Designing an antibody Fv against a Christensenella transposon-transfer assisting protein

Target sequence: MEYFTVEETNLICIYDIRTRAGLLRDLYAATEDVYDPELLEVFKAVIHKLEGLTDGEYLELAPGLVPADDLEVDA

Starting Fv, with each chain numbered sequentially: VH: EVQLVESGGGLIQPGGSLRLSCAASGLTVSDYAMSWVRQAPGKGLEWVSVLRSSGSTYYAGSVKGRFTISRDNSKNTLYLQMNSLRAEDTAVYYCARQTEIGSLNVWGQGTTVTVSS VL: DIQMTQSPSSLSASVGDRVTITCRASQSISSFLNWYQQKPGKAPKLLIYAADLLKSGVPSRFSGSGSGTDFTLTISSLQPEDFATYYCQQGYNRNSLTFGPGTKVDIK

Computed backbone of the complex, before any changes:
């Protein structure tokens, strides 16, 4: 069960994910410069999901946030 | 800290001209879309013009052909040249930084233009 | 031009009241709707952008909702410092912004 979609995870991983508060601040600031309506809705969805979490819940999810293009094939 | 400071307002007769300035600090004017917004006494907010970072300019219909927005990058200053002024141009004029989402997230304190005989 | 309307044009409320202001666009503007607060003699201040995202430093009693043509600003518990005029503004056309006519909020 994925809390974030693939698009949402890829977005999150552009930013510093160490704290929920820091990530939220970066996302709020970045959203002011997003004019593509579809991308805007991804930003808003991520922000609202993060706002629905406690800091502790976020820290439990954070290790699983890996961008799709950084997923490794077993070597 | 980001700050915008307008100047150049005053009392002018109909048909006259004024140039407003908006001096910026904490941001580079050429990196952002910059807007002028005005407010007539006791009235609501009216967008006037935007200068895009690209240099493209756009105007409200009520001022097109009479007003010119520009910037001087060496002075980090936005300008509004207002020609053929009319009584209905009487307002407080604000400059503002415009985001790509179309919000105005930084405002100056305004400069007052009064057009009266 | 995208026409913006607001309702009501003015209201009086008591401290602690829930206040709702509505804004309508003449065409769909997606989520490109911003809200401003302006106190007498002061410049406007951005409160909410993208319909429902609070600007940094804005108290959590302010919230926004809506998409398309119909939008609301809500103050969940009105405070004395919330006397102001509130404006909605469409950013859908970034090259021709339009504001609503404003809603004046007075304390009873």
């Amino acid at each position: 069960m994925e809390y974030f979609t693939v698009e949402e995870t890829n977005l999150i991983c552009i930013y510093d994910i160490r704290t929920r508060a820091g990530l939220l601040r970066d996302l709020y600031a970045a959203t002011e410069d997003v004019y593509d309506p579809e991308l805007l809705e991804v930003f808003k969805a991520v922000i609202h999901k993060l706002e629905g979490l406690t800091d502790g819940e976020y820290l439990e999810l954070a290790p699983g946030l890996v961008p799709a293009d950084d997923l490794e094939v077993d070597a | 800290e980001v700050q915008l400071v307008e100047s150049g307002g005053g009392l002018i007769q109909p048909g006259g001209s004024l140039r407003l300035s908006c001096a910026a600090s904490g941001l580079t004017v050429s990196d952002y879309a910059m807007s002028w917004v005005r407010q007539a006494p006791g009235k609501g907010l009216e967008w006037v013009s935007v200068l895009r970072s690209s240099g493209s300019t756009y105007y409200a219909g009520s001022v097109k052909g009479r007003f010119t927005i520009s910037r001087d990058n060496s002075k980090n200053t936005l300008y509004l040249q207002m020609n053929s002024l009319r009584a209905e141009d009487t307002a407080v004029y604000y400059c503002a930084r415009q985001t790509e989402i179309g919000s105005l997230n930084v405002w100056g304190q305004g400069t007052t233009v009064t057009v009266s005989s | 031009d995208i026409q913006m309307t607001q309702s009501p044009s003015s209201l009086s409320a008591s401290v602690g009241d829930r206040v709702t202001i509505t804004c309508r666009a003449s065409q769909s503007i997606s989520s490109f709707l911003n809200w401003y607060q302006q106190k007498p003699g002061k410049a406007p201040k951005l409160l909410i952008y993208a319909a429902d995202l609070l600007k940094s430093g804005v108290p959590s009693r302010f919230s926004g909702s809506g998409s398309g043509t119909d939008f609301t600003l809500t103050i969940s518990s009105l405070q004395p410092e919330d006397f102001a005029t509130y404006y909605c503004q469409q950013g859908y056309n970034r090259n021709s912004l339009t504001f609503g006519p404003g809603t004046k909020v007075d304390i009873k």

All structures and changes in binding described here come from computer prediction, and none were measured in the lab.

1. Problem: Does heavy-chain E100Y with light-chain S31R strengthen the predicted hold on the target? Solution: No, it gets far weaker. In the parent sequence (the best design so far), heavy-chain E100 shares a backbone hydrogen bond with target E32 and rests against D33, while light-chain S31 hydrogen-bonds to target E41 and K44. The variant has no reliable pose. Both new side chains are larger, so crowding is one possibility.

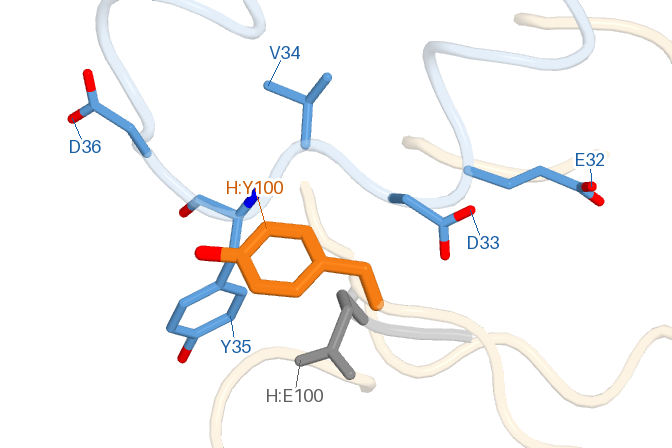
Heavy-chain E100Y overlaid on the parent's pose near target E32, D33 and Y35, with the old side chain gray, the new one orange and target residues blue. The close-ups each come from a single predicted structure, whose polar contacts are dashed; the discussion ignores those that don't recur across predictions.

2. Problem: Is heavy-chain T99K/I101Y worth pursuing? Solution: No, it is predicted to bind far worse. Both original residues lie against target E32, and I101 also makes a backbone hydrogen bond to it and touches target L40. The variant cannot be placed with confidence, leaving it unclear whether the added charge or the bulky ring is responsible.

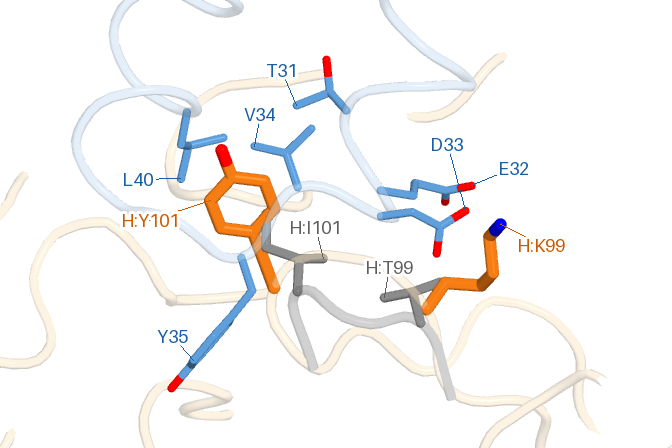
Heavy-chain T99K/I101Y overlaid on the parent's pose near target E32, D33 and L40.

3. Problem: Would light-chain Y49W/N93Q bind more weakly than the parent sequence, or more strongly? Solution: More strongly, by prediction, so both swaps carry forward. At framework position 49, tryptophan gives up tyrosine's hydrogen bond to the target Y28 backbone but still covers Y28, T31 and E32. Light-chain L53 loses target T31, and position 93 makes no lasting contact either way. The hydroxyl seems dispensable, though these contacts do not explain the gain.

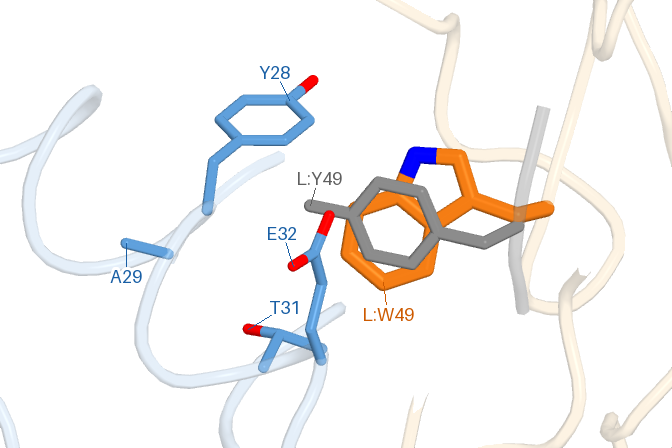
Light-chain Y49W beside target Y28, T31 and E32.

4. Problem: Plainly, does light-chain S31G/L53F help or harm? Solution: It harms predicted binding severely. Glycine loses serine's hydrogen bonds to target E41 and K44 and only grazes L40. Phenylalanine extends position 53's reach from target Y28 and I47 to T31, K44 and H48. Touching more residues may not make up for lost polar bonds, or the ring itself may fit poorly.

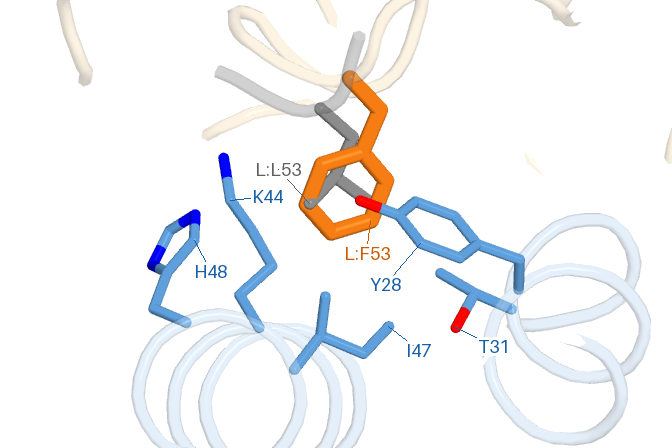
Light-chain L53F among target Y28, T31, K44, I47 and H48.

5. Problem: Does heavy-chain N105E with light-chain S30G tighten binding? Solution: No, the modelled hold is much weaker. Heavy-chain N105 only brushes target E32 in this parent, and glutamate puts a second negative charge beside it, probably causing repulsion. Light-chain position 30 also loses its faint touch on target P37, and light-chain F32 loses target Y35.

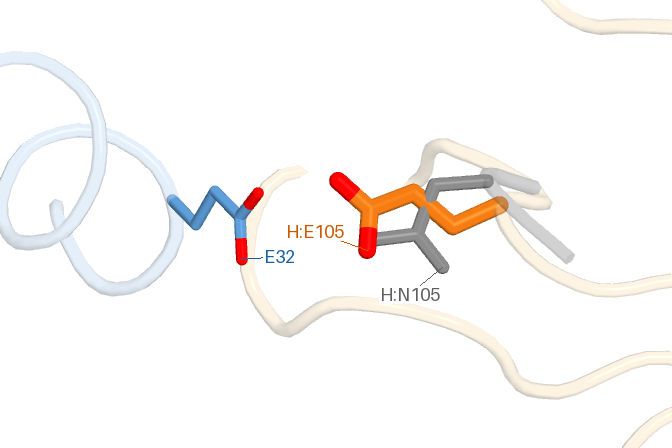
Heavy-chain N105E next to target E32.

6. Problem: Is light-chain S30Y/F32Y worth pursuing? Solution: Not for binding, which is predicted to stay about level, so the parent sequence stands. Y30 settles against target P37, which serine hardly reached. Y32 keeps phenylalanine's contacts with target Y35, P37 and L40 and adds hydrogen bonds to the backbone of V34, Y35 and D36. Heavy-chain R97 gains a salt bridge to target E32, while heavy-chain I101 moves off L40. The new polar bonds may only repay the cost of shedding water.

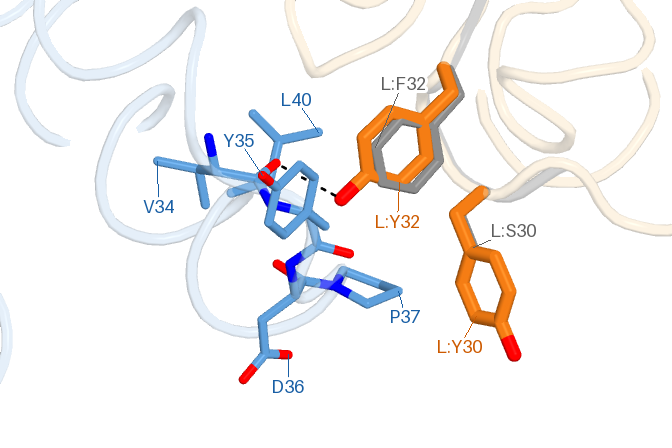
Light-chain S30Y/F32Y along target V34, Y35, D36, P37 and L40.

7. Problem: Would light-chain S30Y/W49F bind more weakly or more strongly? Solution: More strongly, the prediction says, and this becomes the parent sequence. Y30 again meets target P37, a natural pairing of aromatic ring and proline. F49 covers target Y28, T31 and E32 as tryptophan did. Light-chain A50 and L53 gain contact with target L40 and T31 respectively, and light-chain K55 forms a salt bridge with target E32. The smaller ring may let its neighbors sit closer, although neither swap is tested alone.

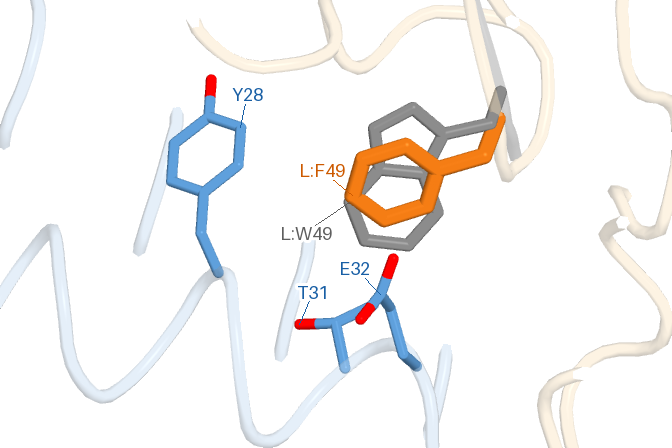
Light-chain W49F against target Y28, T31 and E32.

8. Problem: Does light-chain F32W/L53M help or harm? Solution: It does great harm to predicted binding. F32 sat against target Y35, P37 and L40, and L53 against target Y28, T31 and I47, but the variant finds no dependable pose. Both replacements are hydrophobic, which suggests that shape matters as well in at least one of these spots.

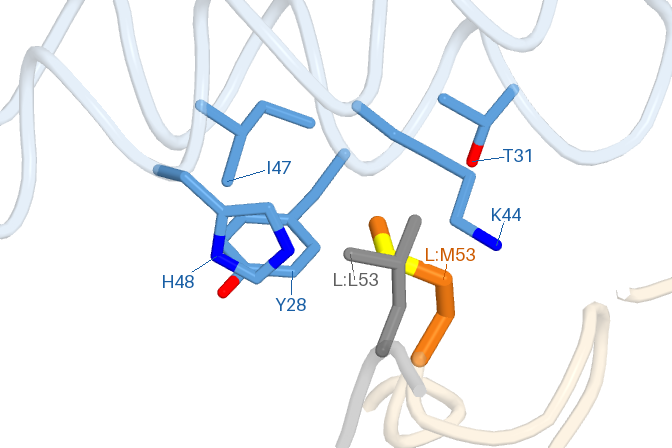
Light-chain L53M near target Y28, T31 and I47.

9. Problem: Does heavy-chain T99S with light-chain Y30I strengthen the hold? Solution: No, predicted binding gets weaker. Heavy-chain S99 still touches target E32, light-chain I30 still touches target P37, and heavy-chain S103 gains a hydrogen bond to E32. However, heavy-chain I101 and light-chain A50 both lose target L40. The two smaller side chains may leave a looser fit.

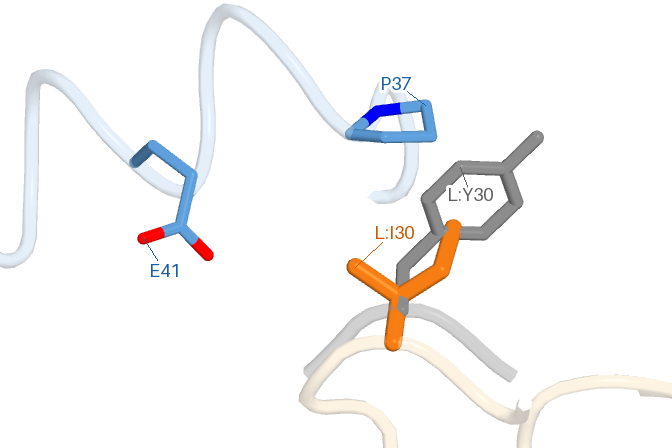
Light-chain Y30I near target P37 and E41.

10. Problem: Is heavy-chain T99K/I101V worth pursuing? Solution: Yes, it is predicted to bind better, and both swaps are kept. K99 stays against target E32 and adds a salt bridge to D33, a good match for this acidic stretch. V101 gives up target T31 and L40 but retains its contact and backbone hydrogen bond with E32. Since T99K also appears in design 2, tyrosine at 101 looks the likelier culprit there, although the light chain has changed in between.

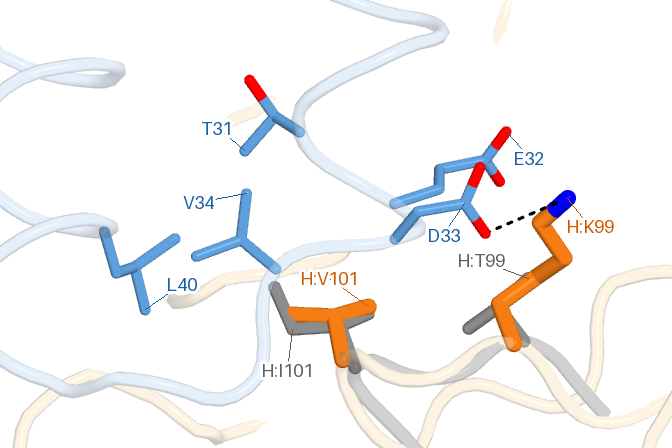
Heavy-chain T99K/I101V beside target T31, E32, D33 and L40.

11. Problem: Would light-chain S31V/L53V bind more weakly or more strongly? Solution: Far more weakly, as modelled, with no trustworthy pose. Valine lacks the hydroxyl that S31 offers to target E41 and K44, and it is shorter than the leucine that reached target Y28, T31 and I47. Either loss could matter.

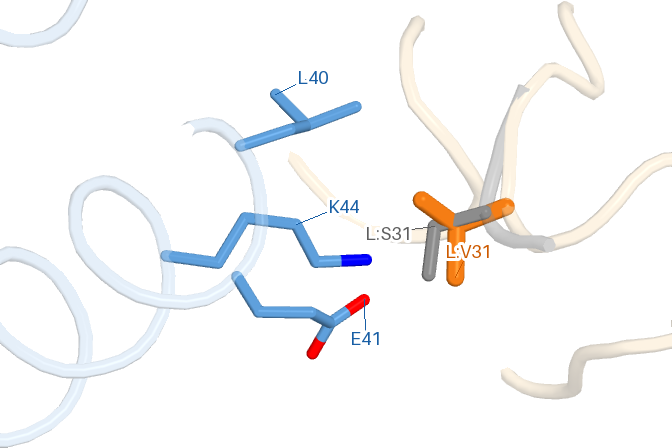
Light-chain S31V near target L40, E41 and K44.

12. Problem: Put simply, does light-chain F32R/L53I help or harm? Solution: It harms, and the predicted drop is large. R32 hydrogen-bonds to the backbone of target V34 and Y35 and still touches Y35 and L40, but loses P37. I53 trades target I47 for K44, and light-chain F49 loses target Y28. This largely nonpolar surface probably suits the original ring and leucine better.

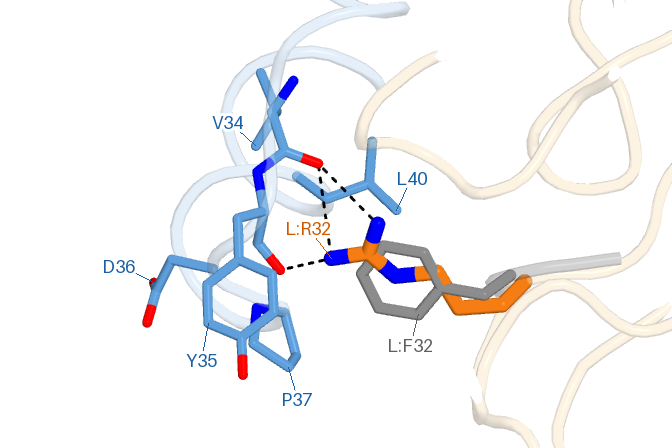
Light-chain F32R beside target V34, Y35, P37 and L40.

13. Problem: Does light-chain F32W/L53G improve the grip? Solution: No, predicted binding falls sharply, and no pose is convincing. Glycine removes the side chain that met target Y28, T31 and I47, while tryptophan may be too large for the spot by target Y35, P37 and L40. As in design 8, F32W comes with a swap at 53, so the effects cannot be separated.

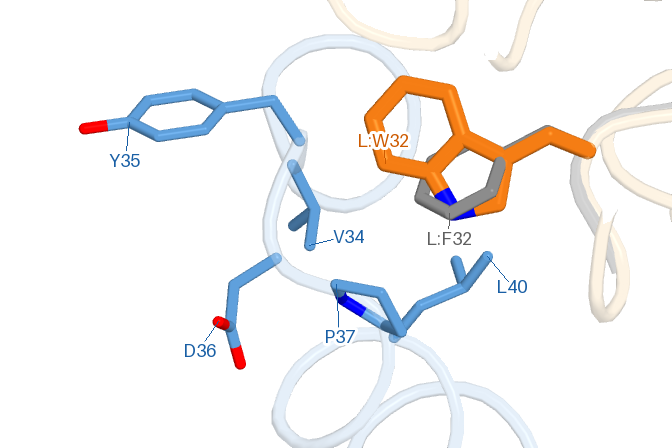
Light-chain F32W overlaid on the parent's pose near target Y35, P37 and L40.

14. Problem: Is heavy-chain N105L with light-chain L53W worth pursuing? Solution: No, it is expected to bind much worse, and its placement is uncertain. Leucine cannot make the hydrogen bond that heavy-chain N105 forms with target E32 in this parent. Tryptophan may also overfill light-chain L53's place against target Y28, T31 and I47.

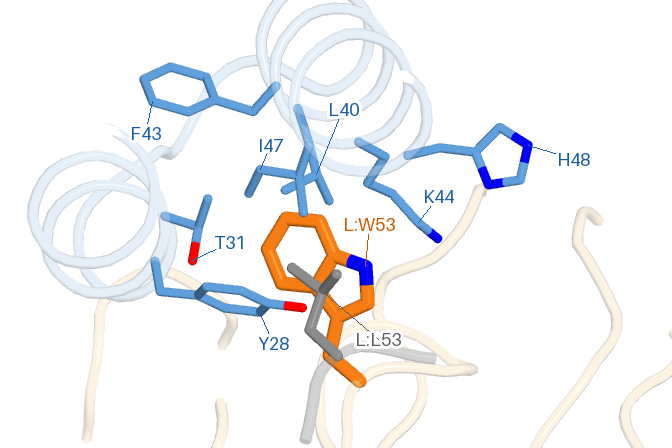
Light-chain L53W near target Y28, T31, K44 and I47.

15. Problem: Would heavy-chain N105Y with light-chain L53V bind more weakly or more strongly? Solution: Much more weakly, according to the prediction. Heavy-chain Y105 merely grazes target E32 instead of hydrogen-bonding to it, and light-chain V53 keeps only target Y28. Heavy-chain K99 loses its salt bridge to target D33 and light-chain F49 loses Y28, suggesting that the disturbance spreads across both chains.

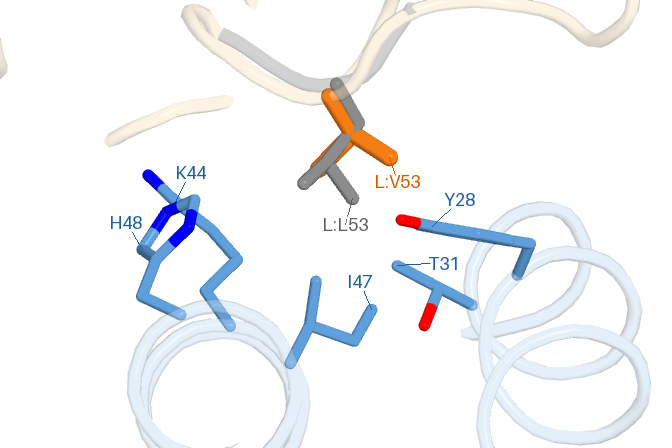
Light-chain L53V near target Y28, T31 and I47.

The best overall is design 10, carrying heavy-chain T99K/I101V and light-chain S30Y/Y49F/N93Q. It has a confidently modelled interface and is predicted to bind far better than the start.

Final sequence: VH: EVQLVESGGGLIQPGGSLRLSCAASGLTVSDYAMSWVRQAPGKGLEWVSVLRSSGSTYYAGSVKGRFTISRDNSKNTLYLQMNSLRAEDTAVYYCARQKEVGSLNVWGQGTTVTVSS VL: DIQMTQSPSSLSASVGDRVTITCRASQSIYSFLNWYQQKPGKAPKLLIFAADLLKSGVPSRFSGSGSGTDFTLTISSLQPEDFATYYCQQGYQRNSLTFGPGTKVDIK

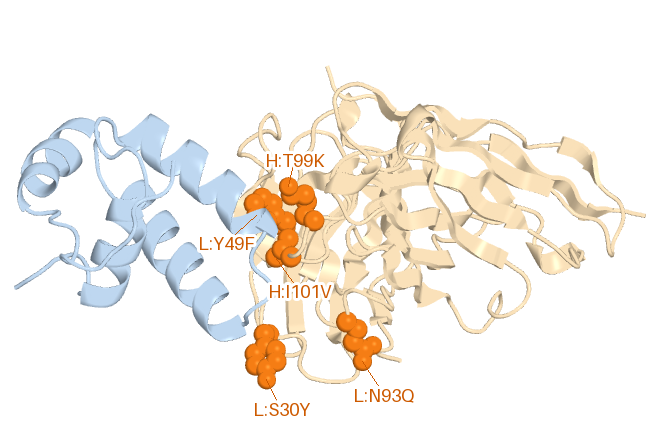
The final complex, with the target pale blue, the binder pale orange and side chains that differ from the start as orange spheres.

At target E32 and D33, the predictions favor a heavy-chain loop with lysine at 99, backbone hydrogen bonds from 100 and 101, a compact side chain at 101 and a neutral hydrogen-bond donor, asparagine, at 105. On the light chain, they favor aromatic rings at 30 and 32 against target P37 and Y35, phenylalanine at 49 and leucine at 53 over target Y28 and T31, and serine at 31 bonding to target E41 and K44. Light-chain D52, never varied, pairs with target K44 and H48.

The predictions argue against an acid at heavy-chain 105, tyrosine at heavy-chain 101, and tryptophan or arginine at light-chain 32. Every design that replaces light-chain S31, light-chain L53 or heavy-chain N105 fares far worse. Because swaps always come in pairs, these preferences remain inferences about the individual positions.